# Reshaping a minibinder against an SsgA family regulator

The target was an SsgA family protein from Actinomycetes, a regulator of sporulation and cell division. Its site combined a nonpolar helical stretch near the C terminus with neighbouring strands and loops, some of them acidic.

Target sequence: MNSSSTVSAELGLRLVVPDRTTVPLLAGLEYAADDPYAIRMAFYVGNDEPVEWIFARELLTVGIVRKVGDGDVEVWPAGPDDTTLNIALSSPFGNALFEVPLSPLADFLHRTYQVVPAGQESEFVDMDAELENLLWPS

Starting binder, 87 residues: PLSKETIERLREFAEDLEEVLNDEEYYYKDGYYEPVDVLEEVRYAVEEFYPEEEAENIYNRLKRLSPAALEELVEAIRERIEEEENQ

All structures and binding changes here were computed, and none was measured experimentally.

At the start, the binder's Leu2, Leu10, Phe13, Leu73, Ile77 and Arg80 gathered around the target's Leu131, Leu134 and Leu135. Binder Arg61 formed a salt bridge with target Glu130, and binder Tyr32 lay against target Phe55. Each design was made from the best design so far and compared with it.

## Gly31 to Trp, Tyr50 to Phe, Arg64 to Lys

This design was predicted to bind more weakly, and it could not be placed reliably on the target. Gly31 had grazed the target's Ile54 to Ala56, where an indole may not fit. Phe50 lacked the hydroxyl with which tyrosine could hydrogen-bond to the target's Leu134 backbone. Either could have outweighed the conservative change at 64. The starting design was kept.

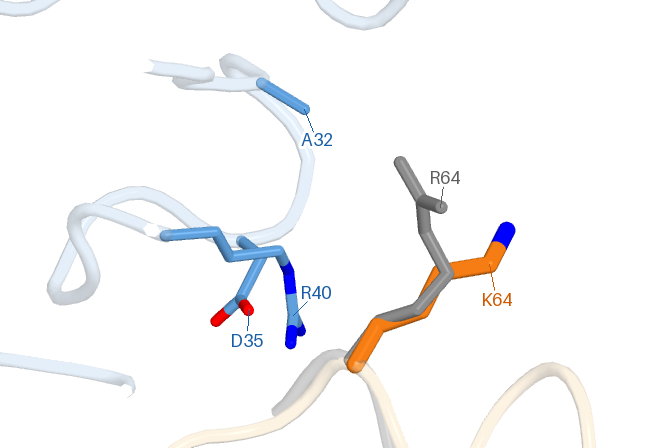
Arg64 to Lys, laid onto the earlier pose near target Asp35 and Arg40, with the old side chain gray, the new one orange and target residues blue. The close-ups each come from a single predicted structure, whose polar contacts are dashed; some don't hold up in repeat predictions, and the text doesn't count them.

## Lys29 to Pro, Ile58 to Val, Ala69 to Val

Together these were predicted to be advantageous and were carried forward. The shorter Val58 kept target Pro137 but gave up Leu134, which binder Leu62 now reached. Position 69 moved from target Tyr37 to Val125, a suitable nonpolar partner for valine. Position 29 made no lasting contact in either form. The altered packing may explain the gain, although no substitution was tested alone.

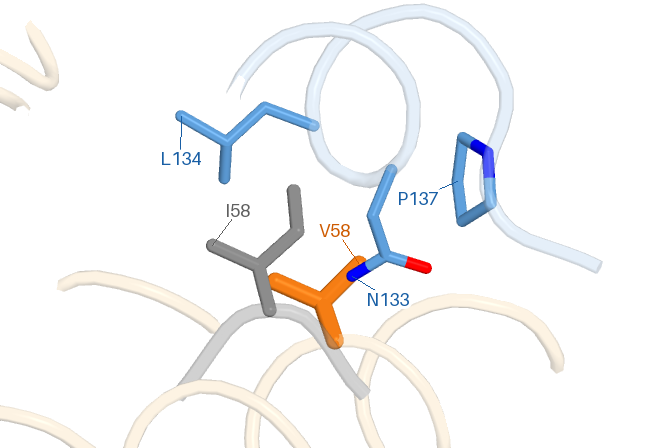
Ile58 to Val, with target Asn133, Leu134 and Pro137.

## Tyr32 to Glu, Glu72 to Phe

The pair was predicted to be damaging and left the binder's placement uncertain. Tyr32 had been resting on the target's Trp53, Val73 and Leu89, a hydrophobic patch that would poorly accommodate a carboxylate. Glu72 had only skimmed target Val125 and Met127, so its part was harder to judge.

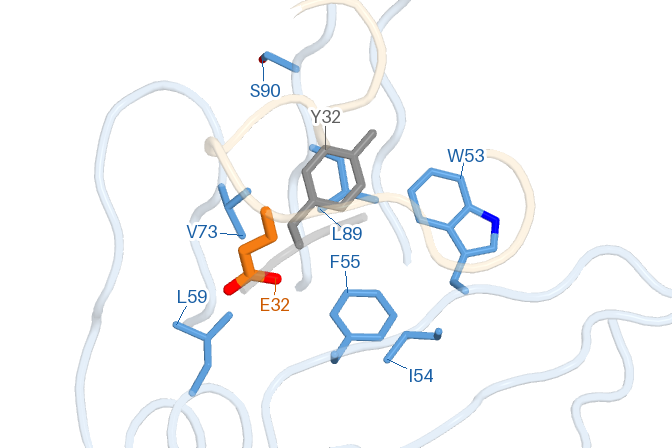
Tyr32 to Glu, laid onto the earlier pose beside target Trp53, Val73 and Leu89.

## Tyr33 to Glu, Arg64 to Gln

Weaker binding was predicted, with no dependable model of the complex. Tyr33 had covered target Ile54, which glutamate would probably do less well. Gln64 removed a positive charge near the target's Asp35 and Arg40. Both substitutions made the binder more negative, perhaps a liability against an acidic target.

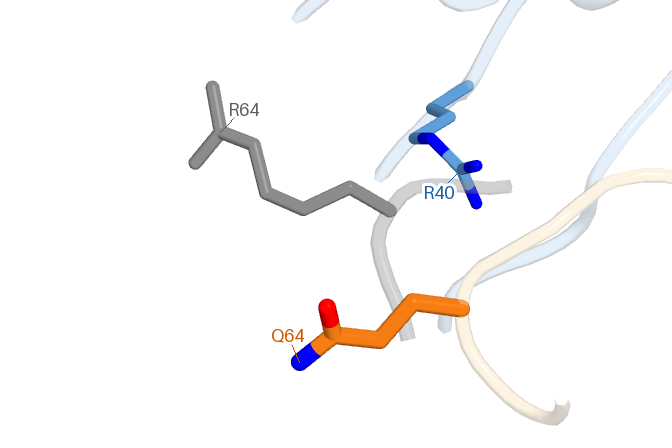
Arg64 to Gln, with target Arg40.

## Glu34 to Pro, Arg64 to Lys, Ala68 to Pro

This combination was predicted to bind more tightly and became the best design so far. Pro68, early in the binder's fourth helix, settled against target Tyr37, where alanine had made no steady contact. Proline rings often sit well on aromatic ones. Pro34 lost glutamate's contact with target Phe93, but neighbouring Tyr33 gained a backbone hydrogen bond to target Ile54, possibly because the loop was stiffer. Lys64 remained peripheral, and its presence here suggested it had not been the main problem in the first design.

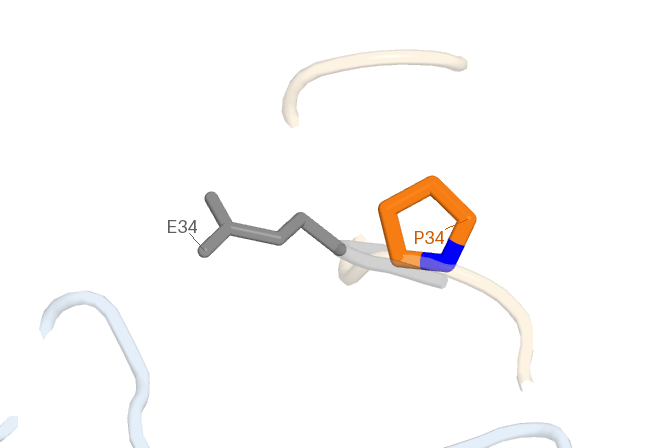
Glu34 to Pro, with the old binder laid onto the new pose and no target residue near enough to draw.

## Gly31 to Val, Leu62 to Tyr, Arg80 to Tyr

These were predicted to be severely damaging, and no convincing binding arrangement emerged. Gly31 had made a backbone hydrogen bond with target Ala56, a close approach that valine, like tryptophan earlier, might obstruct. Leu62 and Arg80 had lain against the target's Leu134 and Leu131, respectively, where rigid rings may have been harder to fit.

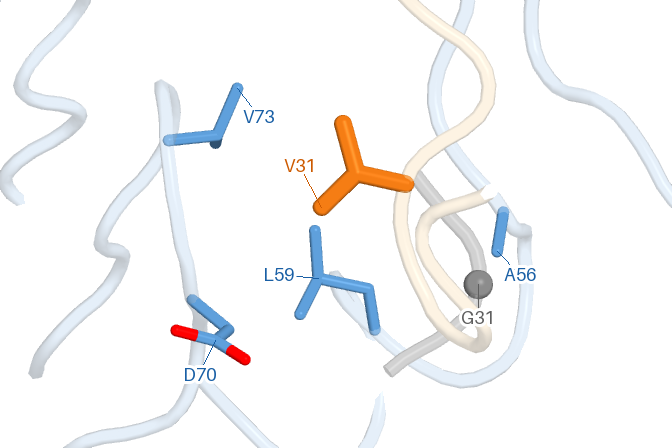
Gly31 to Val, with target Ala56, Leu59, Asp70 and Val73.

## Val20 to Ile, Tyr32 to Asp, Arg80 to Glu

Predicted binding fell sharply, and the position of the binder became unclear. Asp32 again replaced the ring beside target Val73 with an acid. Glu80 reversed a charge and shortened the side chain that had reached target Leu131. Val20 had no regular partner on the target, so the other substitutions were the likelier causes.

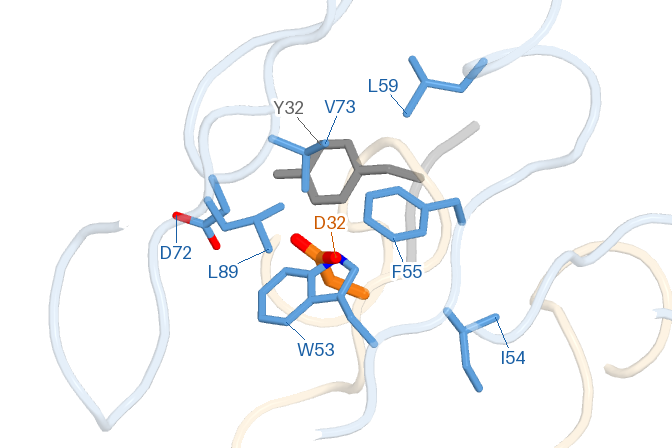
Tyr32 to Asp, laid onto the earlier pose near target Trp53, Asp72, Val73 and Leu89.

## Leu65 to Ser, Leu73 to Tyr

This design was predicted to bind far more weakly and yielded no trustworthy complex. Leu73 had nestled among the target's Met127, Glu130, Leu131 and Leu134. Tyrosine would bring a longer ring and a polar hydroxyl into that largely nonpolar space. Leu65 had only brushed target Asp35 and Glu130.

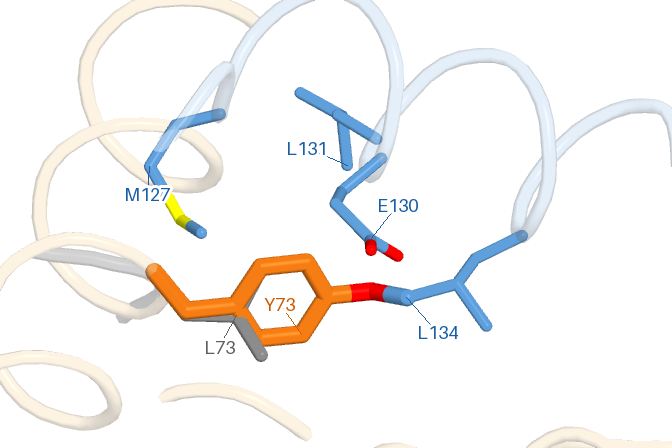
Leu73 to Tyr, among target Met127, Glu130, Leu131 and Leu134.

## Glu25 to Gln, Val58 to Glu, Pro68 to Ser

The three were predicted to be damaging, although the complex could still be modelled. Glu58 stayed against target Pro137 and Ser68 against target Tyr37, while position 25 remained out of contact. Binder Glu54 and Leu62 lost their contacts, and Leu2 and Phe49 gained others. The contacts gave no clear explanation, but polar side chains probably suited these two target rings less well.

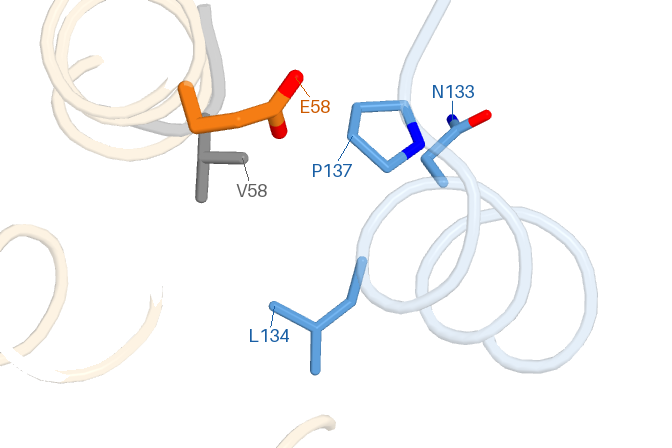
Val58 to Glu, with target Asn133, Leu134 and Pro137.

## Leu65 to Val, Leu73 to Tyr

A large loss of binding was predicted, again without a reliable placement. Keeping position 65 hydrophobic did not rescue Tyr73. That pointed toward the tyrosine crowding the target's helix, though serine and valine might both have been poor replacements for Leu65.

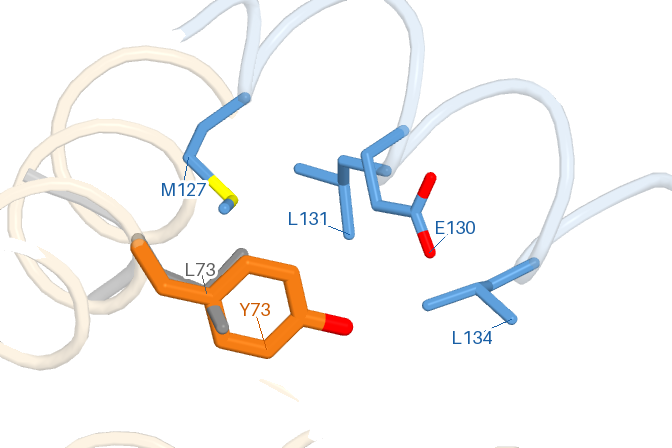
Leu73 to Tyr in the Val65 design, with target Met127, Glu130, Leu131 and Leu134.

## Tyr32 to Trp, Ser66 to Lys, Glu72 to Trp

This set was predicted to be strongly damaging, with the binding geometry unresolved. Ser66 had hydrogen-bonded to target Asp35 through both backbone and side chain, an arrangement lysine would struggle to copy despite its complementary charge. The tryptophans added bulk near target Val73 and Tyr37. Aromatic character at 32 was not enough to preserve predicted binding in this company.

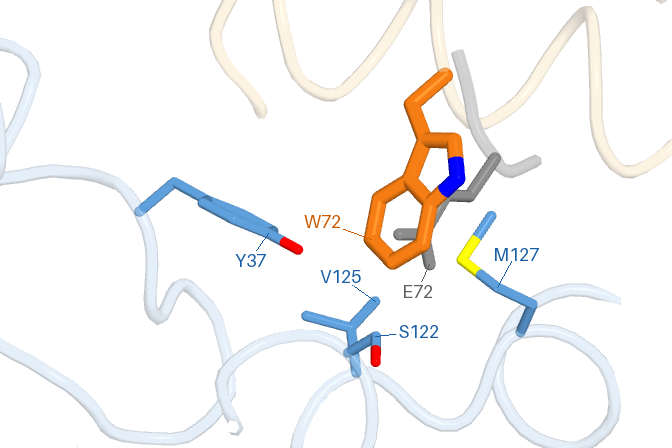
Glu72 to Trp, with target Tyr37, Ser122, Val125 and Met127.

## Leu65 to Ile, Leu73 to Ile, Ala76 to Val

Conservative as they looked, these were predicted to weaken binding greatly. Ile73 kept the target's Met127 and Glu130 but lost Leu131 and Leu134. Val76 picked up Leu131, evidently without compensating, and Ile65 stayed marginal. Binder Tyr33 also lost its backbone bond to target Ile54. With tyrosine and isoleucine both in weaker designs, position 73 seemed to need leucine's particular shape.

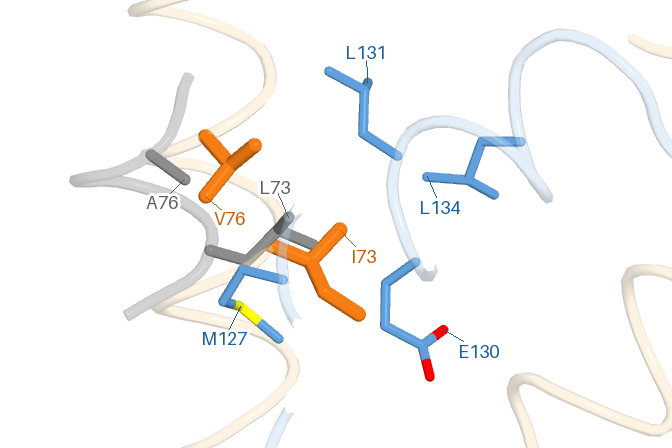
Leu73 to Ile and Ala76 to Val, facing target Met127, Glu130, Leu131 and Leu134.

## Pro35 to Ala, Leu65 to Phe

Tighter binding was predicted, and both substitutions were retained. Pro35 had no persistent contact by this stage, whereas Ala35 met target Glu52 and Ile54 and formed a backbone hydrogen bond with Glu52. Alanine has the amide hydrogen that proline lacks, which may have allowed this. Phe65 lay firmly against target Glu130, which leucine had only grazed. Binder Lys64 also gained a salt bridge to target Asp34, although Tyr50 and Leu62 eased away from target Leu134.

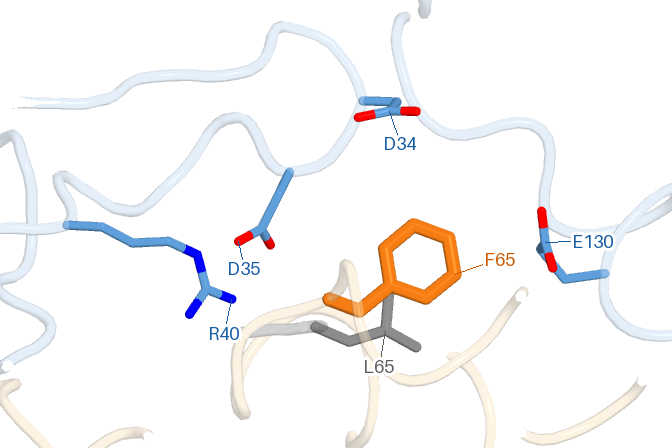
Leu65 to Phe, with target Asp34, Asp35, Arg40 and Glu130.

## Leu10 to Phe, Leu62 to Asn

This pair was predicted to bind much more weakly. Phe10 reached the target's Leu131 and Leu134 as well as Leu135, but binder Tyr32, Glu72 and Leu73 lost contacts with target Phe55, Tyr37 and Glu130, respectively. The larger ring may have shifted the binder. Asn62 touched target Leu134 as lightly as leucine had, though its polarity could have unsettled the binder's own packing.

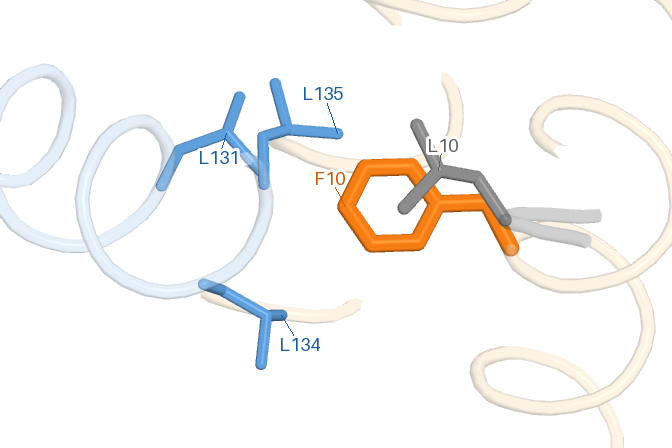
Leu10 to Phe, with the old binder laid onto the new pose beside target Leu131, Leu134 and Leu135.

## Phe13 to Leu, Phe65 to Asn

These substitutions were predicted to be highly damaging, and the model offered no credible docking. Phe13 had covered target Leu134 from the start, and Phe65 had lain along target Glu130. The smaller replacements probably left both less covered, but their effects could not be separated.

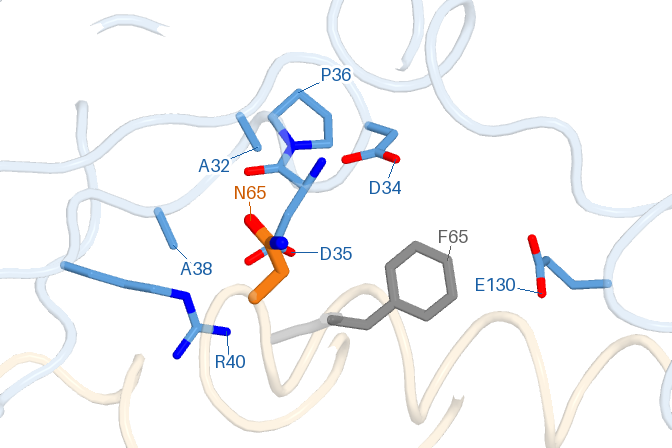
Phe65 to Asn, laid onto the earlier pose near target Asp34, Asp35, Arg40 and Glu130.

## Thr6 to Ala, Asn57 to Ala

The two alanines were predicted to be advantageous and were kept. Ala57 traded asparagine's hydrogen bond to the target's Ser138 backbone for close contact with Pro137 and Ser138. Ala6 gave up a faint contact with target Leu135. Binder Leu10 and Tyr50 both gained target Leu134, while Pro34 and Ala35 lost their packing against target Trp53 and Glu52. Smaller, helix-favoring residues may have let the binder sit closer around the target's C terminus.

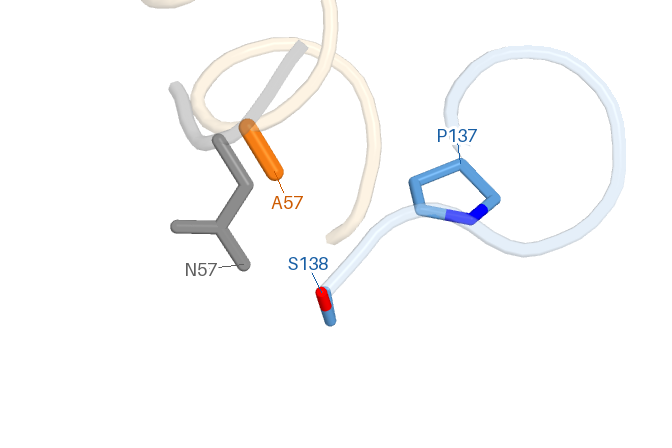
Asn57 to Ala, with target Pro137 and Ser138.

## What this target wants from a binder

That last design was the best overall, with a confidently modelled interface and far tighter predicted binding than the start. It carried Ala6, Pro29, Pro34, Ala35, Ala57, Val58, Lys64, Phe65, Pro68 and Val69.

Final binder: PLSKEAIERLREFAEDLEEVLNDEEYYYPDGYYPAVDVLEEVRYAVEEFYPEEEAEAVYNRLKKFSPPVLEELVEAIRERIEEEENQ

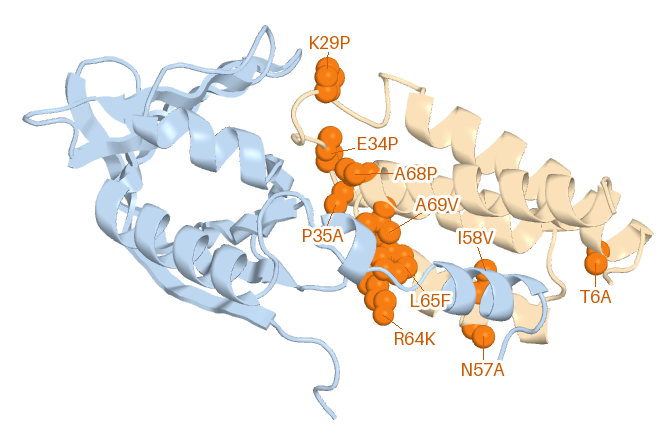
The final complex, with the target pale blue, the binder pale orange and side chains that differ from the start as orange spheres.

The predictions favored a closely fitted hydrophobic surface around the target's Leu134 and Leu135, built from binder Leu2, Leu10, Phe13, Leu73 and Ile77. Binder Tyr50 added a hydrogen bond to the Leu134 backbone, and Arg80 covered target Leu131. Compact nonpolar residues at binder positions 57 and 58 suited target Pro137, while binder Arg61 and Phe65 engaged target Glu130.

Along the target's strands, the favored binder loop had glycine at 31, tyrosines at 32 and 33, and then Pro34 and Ala35. The target's Asp34 and Asp35 were matched by binder Lys64 and Ser66, and its Tyr37 by binder Pro68, Val69 and Glu72.

The predictions argued against acids at binder positions 32, 33 and 58, extra bulk at 10, 31 and 72, and replacing Leu62, Leu73 or Arg80 with the residues tried. Because substitutions always came in groups, each preference remains an inference.